# A minibinder for segregation and condensation protein B

The target is segregation and condensation protein B from Actinomycetota.

Target sequence: MSGFNSPLRSQIESILLVVDQPVTPTQLARAVEAEVPTVLSVLRQISNEYIERGSGFDLRETEEGWRLYTVQRNAGVVEKFLLDGSQTKLSRAALETLAVIAYRQPATRAQVSAVRGVNVDGVMRTLQLRGLIREVDMEDAHGAHFYETTELFLELLGIDSLERLPDLAPLLPEIDAIDELY

Starting binder: SKKERWLRALRAAYKIFVKLAPESEDRIERELRKQKEAVRSLDDDADELEFERIFFQFVAFFPDLRINR

Structure prediction before any mutation:
Amino acid sequence: MSGFNSPLRSQIESILLVVDQPVTPTQLARAVEAEVPTVLSVLRQISNEYIERGSGFDLRETEEGWRLYTVQRNAGVVEKFLLDGSQTKLSRAALETLAVIAYRQPATRAQVSAVRGVNVDGVMRTLQLRGLIREVDMEDAHGAHFYETTELFLELLGIDSLERLPDLAPLLPEIDAIDELY
Amino acid sequence: SKKERWLRALRAAYKIFVKLAPESEDRIERELRKQKEAVRSLDDDADELEFERIFFQFVAFFPDLRINR
């Protein structure tokens, strides 16, 4: 018995960190190229170890699969932190993401990520919680939601409409359907 | 060239931002200089997306001024 995680456990923990939906042992087994019973054993080991060490993480099996949560006893501090974020300065990453959405809206998460060159899940969630962007009630052909800026965004910038933002498309050469992606 | 095109885009954005926030012209100009230098430091054959990312770093400066005050 080693004092560190196995390579398999390390892989499973990494996947659990980034998914936004519960995952089944079958999905995990395919991803990490292991047998389903082995993956189940590792999931139970992780879950029990989090409980035993008093972790802030809680790995639970739901009807739809396994998902990582924060422990219930910390719900108050997590909620306070998230609600307090409306007074915290936006990070540079959040501001850059907001700028891309303002110029490319309506835009999917994947389109925003492609322009930014990084994963934008966390910063887009922050922008949604701050009320600066929202989901549009429409989806692309793959079920991905579109996002747009809000009236609060305009108010905070001190402009009365999106038309007051610089229109830079005429100054840029056409880069194969950049303007037509939205 | 690509560099000239993107330097023009930065300058165009600068003019608009100063018109919208004249009280912040010095800060906007300093940020413009920073991003112009970033454009000039790219390889001539750099991917168009690298230039676009620099442009949006500059564009993000305006909501920084207004939202993070």

All structures and binding effects here are computed predictions, not measurements.

## The faces of binder helices 1 and 3

The first mutant combines A9K and Q57R. Binder A9, in helix 1, grazes target L168, while Q57, in helix 3, rests against target E96. The pair is expected to enhance affinity greatly. K9 reaches target L171, and R57 adds a salt bridge to E96. Longer reach and charge pairing could both help, though their shares are unknown. This becomes the working design.

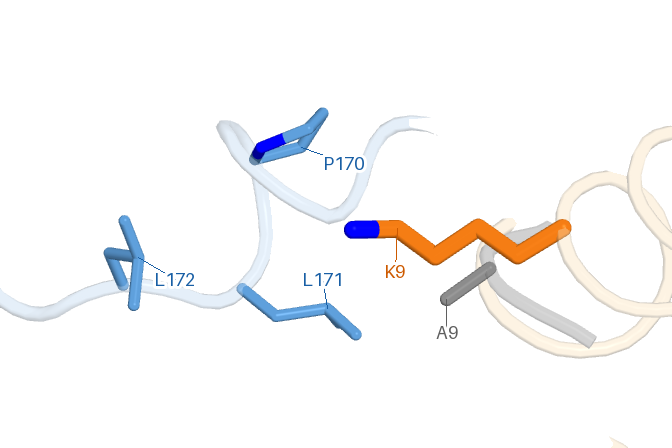
A9K near target P170, L171 and L172, with the old side chain gray, the new one orange and target residues blue. Throughout, dashed lines are the polar contacts of just the one model drawn; some don't hold up in repeat predictions, and the text doesn't count them.

Next come E52Q and F55Y in helix 3. E52 forms a salt bridge with target R104, and F55 lies against target L168 and L171. The modelled interaction gets weaker. Q52 only hydrogen-bonds to R104, and Y55 keeps L168 but loses L171. Either loss could be responsible, and neither edit is kept.

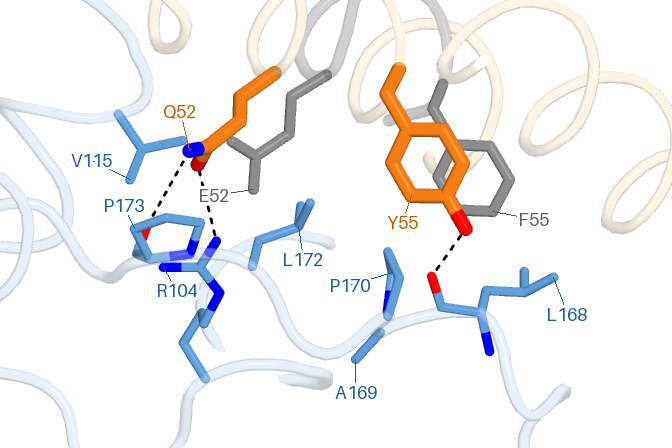
E52Q and F55Y with target R104, V115, L168 and P170.

## The end of helix 3

I67L alters a residue touching target L132 and L156. It is expected to reduce affinity sharply and is dropped. Leucine retains only L156, suggesting that side-chain shape matters here as well as hydrophobicity.

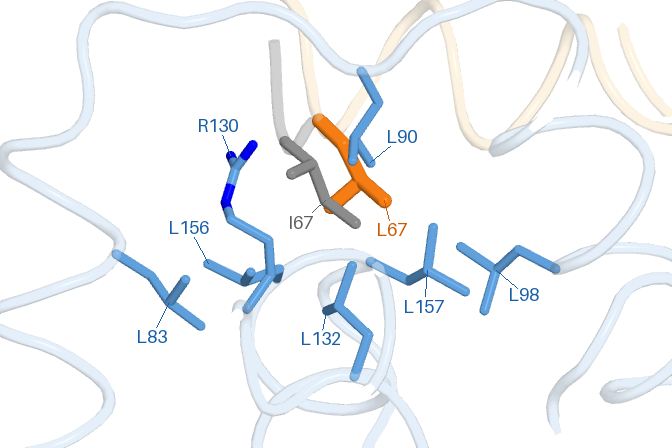
I67L among target L90, L98, L132, L156 and L157.

R66I replaces an arginine that leans on target L157 and hydrogen-bonds to its backbone. The modelled interaction gets much weaker, so R66 stays. Isoleucine still touches L157, but its side chain cannot donate a hydrogen bond, which probably explains the loss.

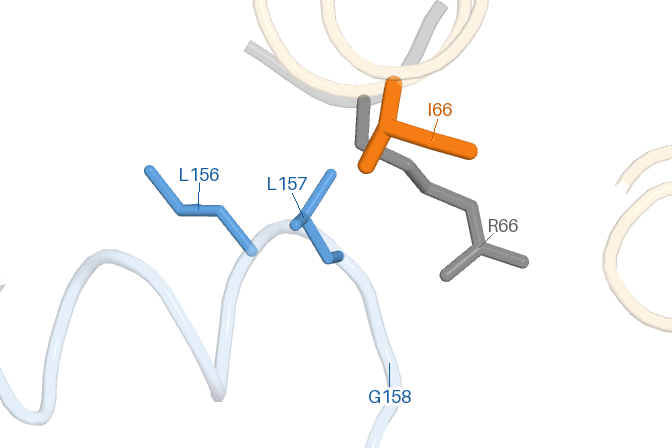
R66I beside target L156, L157 and G158.

## The rim of the interface

W6Y changes a helix 1 residue that has no stable target contact in the working design. This mutant is expected to enhance affinity and is carried forward. Y6 makes no lasting contact either, but binder F55 now meets target Y103, so the benefit may be indirect.

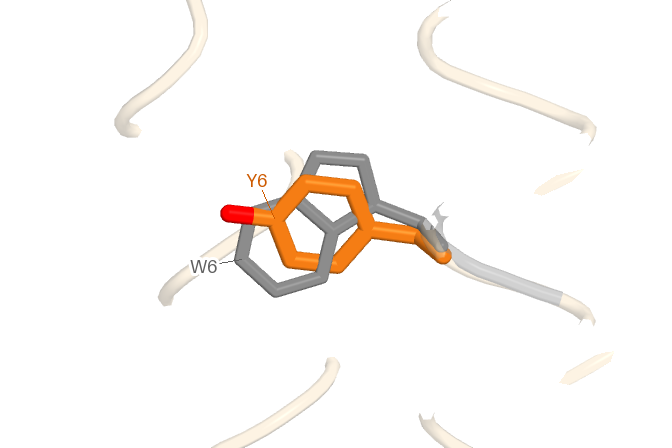
W6Y, with the old binder overlaid on the new pose and no target residue close enough to draw.

I16V and L49V shorten two side chains: I16 in helix 1 sits on target P166, and L49 in helix 3 on target V115. The modelled interaction becomes far weaker, and both are discarded. V16 still meets P166, whereas V49 only skims target A114 and V115. Looser packing is a plausible cause.

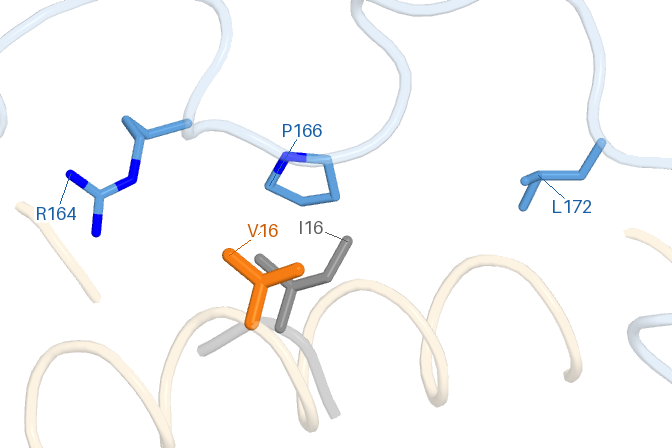
I16V near target R164, P166 and L172.

E48Q removes a charge from a helix 3 residue with no consistent target contact. It is expected to reduce affinity substantially and is set aside. Q48 finds no partner, and binder F55 loses target Y103, but the contacts leave the size of the effect unexplained.

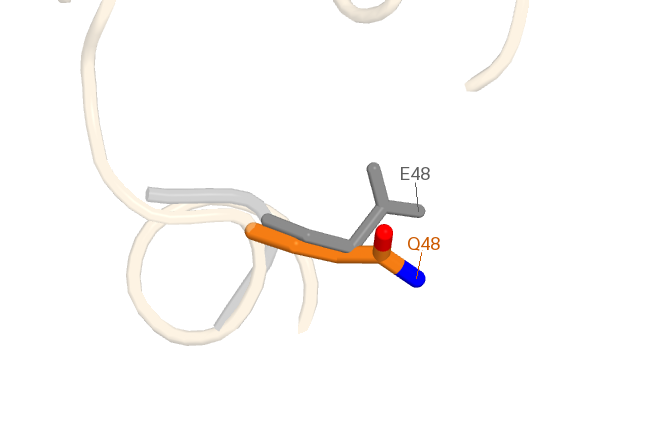
E48Q, with no target residue near enough to show.

R5A is paired with L49V. R5, in helix 1, has no regular target contact, while L49 covers target V115. The modelled interaction gets much weaker, leaving the working design unchanged. A5 gains nothing, and V49 again hardly reaches the target. Valine looks too short, although L49V is not tested alone.

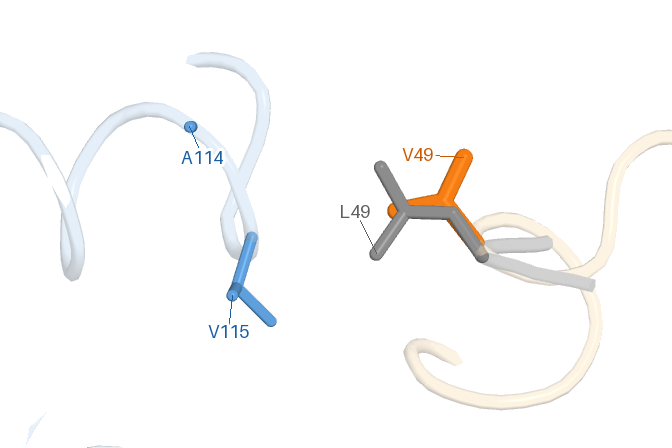
L49V beside target A114 and V115.

D43P sits in the loop before helix 3, where the aspartate makes no lasting target contact. A large reduction in affinity is expected, so D43 remains. Proline makes no such contact either. Its rigid backbone might disturb the loop, but the contacts offer no explanation.

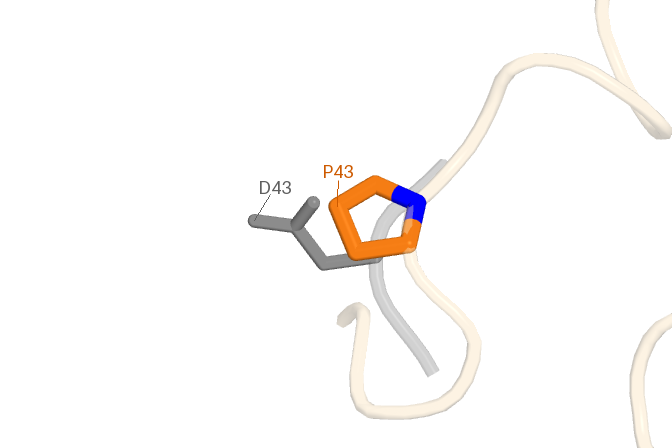
D43P, with no target residue within drawing range.

## The binder's C-terminus

D64V and N68W come together. D64, in helix 3, touches target L95. N68, in the tail, nestles against target K89 and L90 and hydrogen-bonds to the L90 backbone. The modelled interaction gets far weaker, and neither edit is retained. The prediction settles on no reliable pose, so new contacts cannot be assigned. Tryptophan may be too bulky, or valine may suit the helix poorly.

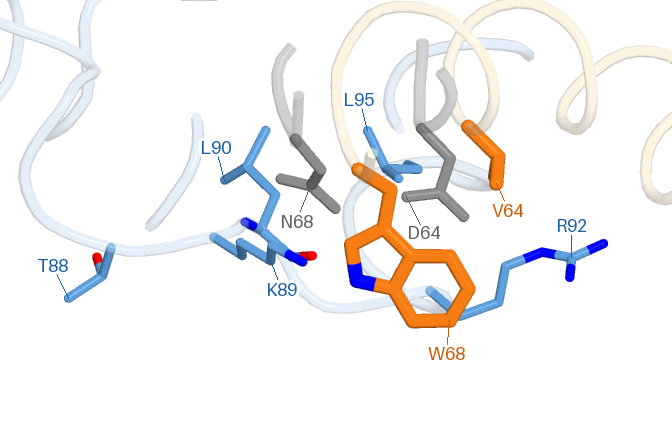
D64V and N68W near target K89, L90, R92 and L95.

## Charged contacts and their neighbours

E52L puts a hydrocarbon side chain in place of the glutamate paired with target R104. This is expected to reduce affinity greatly and is rejected. The binder shifts: L52 meets target P173, and helix 1 gains contacts with target L168 and L171, while binder A13, L20 and F55 lose target P166, I159 and Y103, respectively. The salt bridge probably helps position the binder.

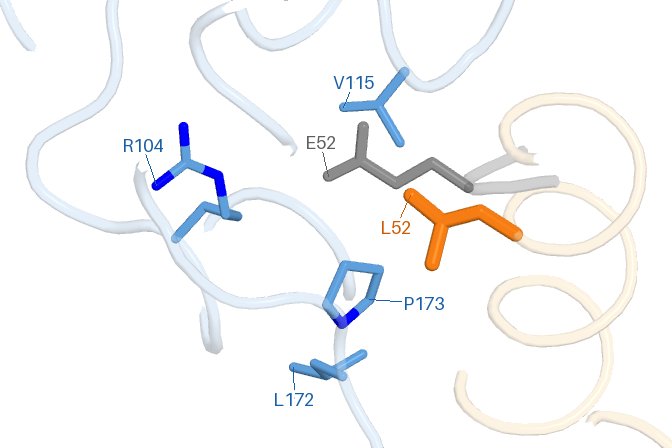
E52L with target R104, V115, L172 and P173.

The next mutant carries L20I and E31Q. L20, in helix 1, contacts target I159, and E31, in helix 2, forms a salt bridge with target R92. The modelled interaction weakens considerably, so both originals stay. I20 merely brushes target R164, and Q31 hardly meets R92. Lost packing, lost charge pairing or both could account for it.

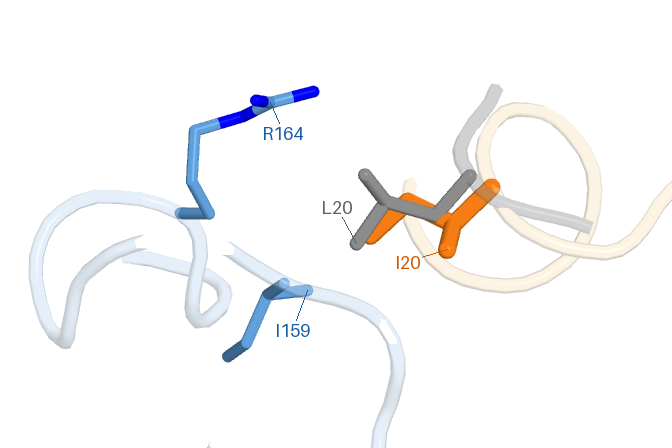
L20I near target I159 and R164.

K15E and R53Q remove two positive charges. K15, in helix 1, forms salt bridges with target D176 and E180, while R53, in helix 3, hydrogen-bonds to the backbone of target A114 and V115. Affinity is expected to fall steeply, and the mutant is dropped. E15 disengages, plausibly repelled by the acidic patch. Q53 keeps the V115 bond and touches target R116, but loses A114. Either edit could be the cause.

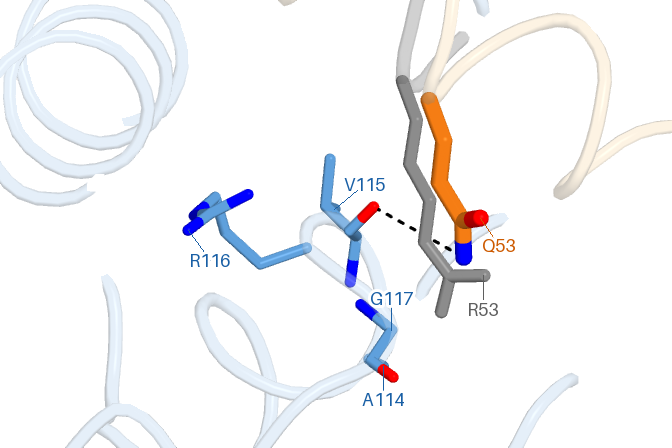
R53Q beside target A114, V115, R116 and G117.

## Along helix 3

E48Q returns, now with P63F. E48 has no stable target partner, and P63 touches target L157. The modelled interaction gets stronger, making this the working design. F63 settles among target L98, A99, A102, F153, L157 and L165, and Q48 hydrogen-bonds to the target L171 backbone, although binder E31 loses its salt bridge.

Since E48Q alone is expected to reduce affinity, filling this hydrophobic pocket is the likelier source of the gain. Removing a proline may also steady the helix. Still, P63F is not tested separately, and Q48 may contribute in this setting.

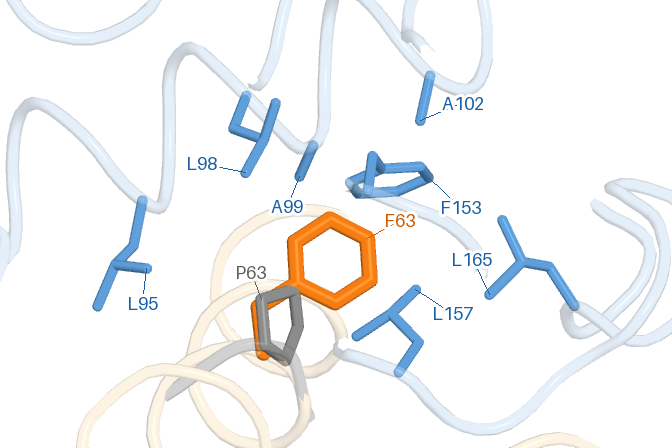
P63F among target L98, A99, A102, F153, L157 and L165.

R57K swaps the basic residue lying against target E96. Affinity is expected to stay about the same, and R57 is retained. Lysine makes the same contact, so either long, positive side chain seems suitable.

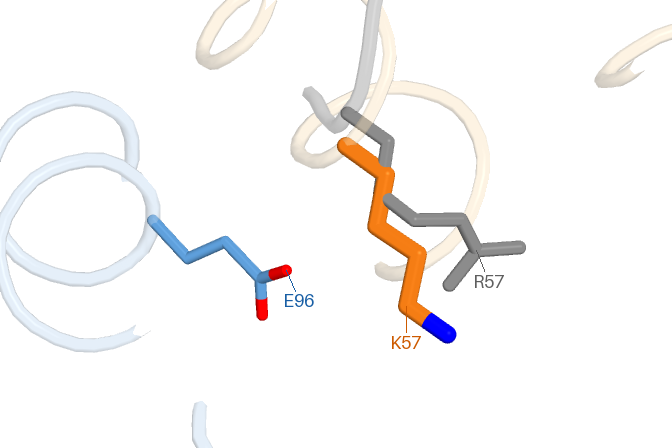
R57K next to target E96.

I16Y and E52R follow. I16 rests on target P166, and E52 pairs with target R104. The modelled interaction gets weaker, and neither edit is adopted. Y16 trades P166 for packing and a backbone hydrogen bond with target R164, while R52 has no lasting contact. As with glutamine and leucine at 52, the salt bridge is gone, a likely contributor, though I16Y may share the cost.

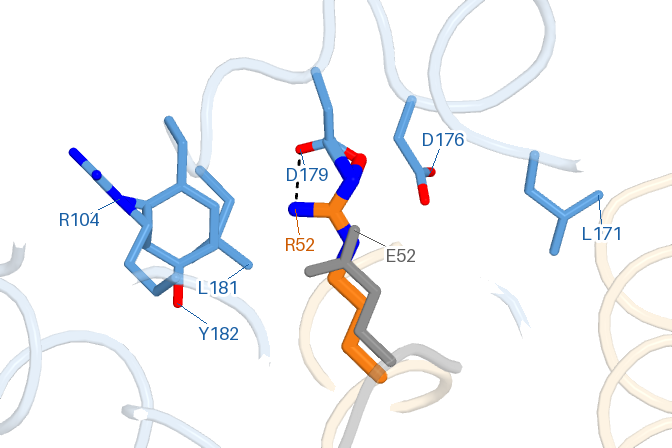
E52R near target R104, L171, D176 and D179.

F62L is combined with I67L. F62 grazes target L157, and I67 now touches target L156 and L157. The modelled interaction is essentially unchanged, so the working design stands. L62 makes no persistent contact, and L67 meets target L90 and L156. Isoleucine's contact with target L132 is already absent in this background, which may explain why leucine is now tolerated, although F62L could also compensate.

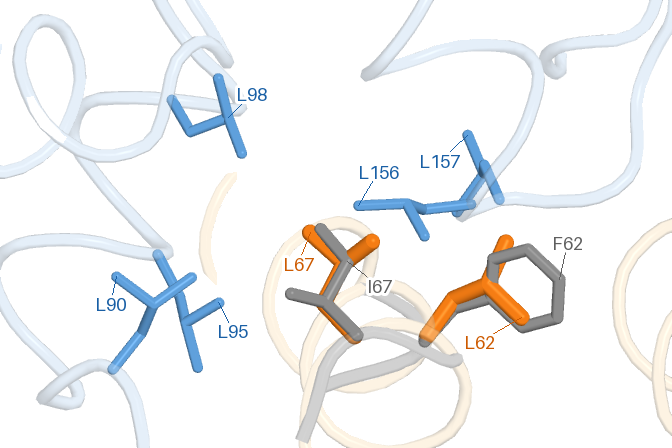
F62L and I67L near target L90, L95, L98, L156 and L157.

## The whole interface

The best design carries W6Y, A9K, E48Q, Q57R and P63F. Its interface is confidently modelled, and its predicted affinity is much higher than the starting binder's.

Final binder: SKKERYLRKLRAAYKIFVKLAPESEDRIERELRKQKEAVRSLDDDADQLEFERIFFRFVAFFFDLRINR

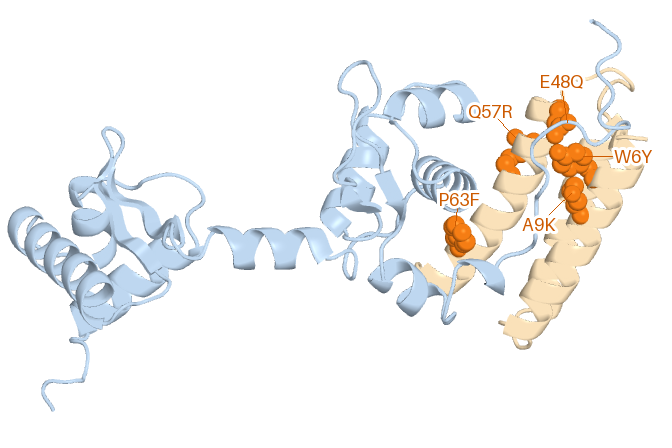
The final complex, with the target pale blue, the binder pale orange and side chains that differ from the start as orange spheres.

The predictions favor a hydrophobic face on binder helix 3. F63 fills the pocket between target A99 and F153, while F55, F56 and V59 cover the patch around target Y103. Leucine at 49 reaches target V115, and position 67 suits an aliphatic residue, with isoleucine the safer choice. From helix 1, A13, I16 and F17 gather around target P166, and L20 meets target I159.

Around that core, the models favor glutamate at 52 for target R104, arginine or lysine at 57 beside target E96, and basic residues at 5 and 9, which pair with target E174 in the final complex. Binder R53, R66 and N68 hydrogen-bond to the backbone of target V115, L157 and L90, respectively, with R66 the most directly supported.

The predictions argue against removing the charge at 52, losing the hydrogen-bond donor at 66 or placing proline at 43. Less certainly, because these edits come in pairs, they disfavor valine at 49, an acid at 15 and hydrophobic replacements at 64 and 68. Positions 48 and 67 show that an edit's predicted effect needs rechecking when its surroundings change.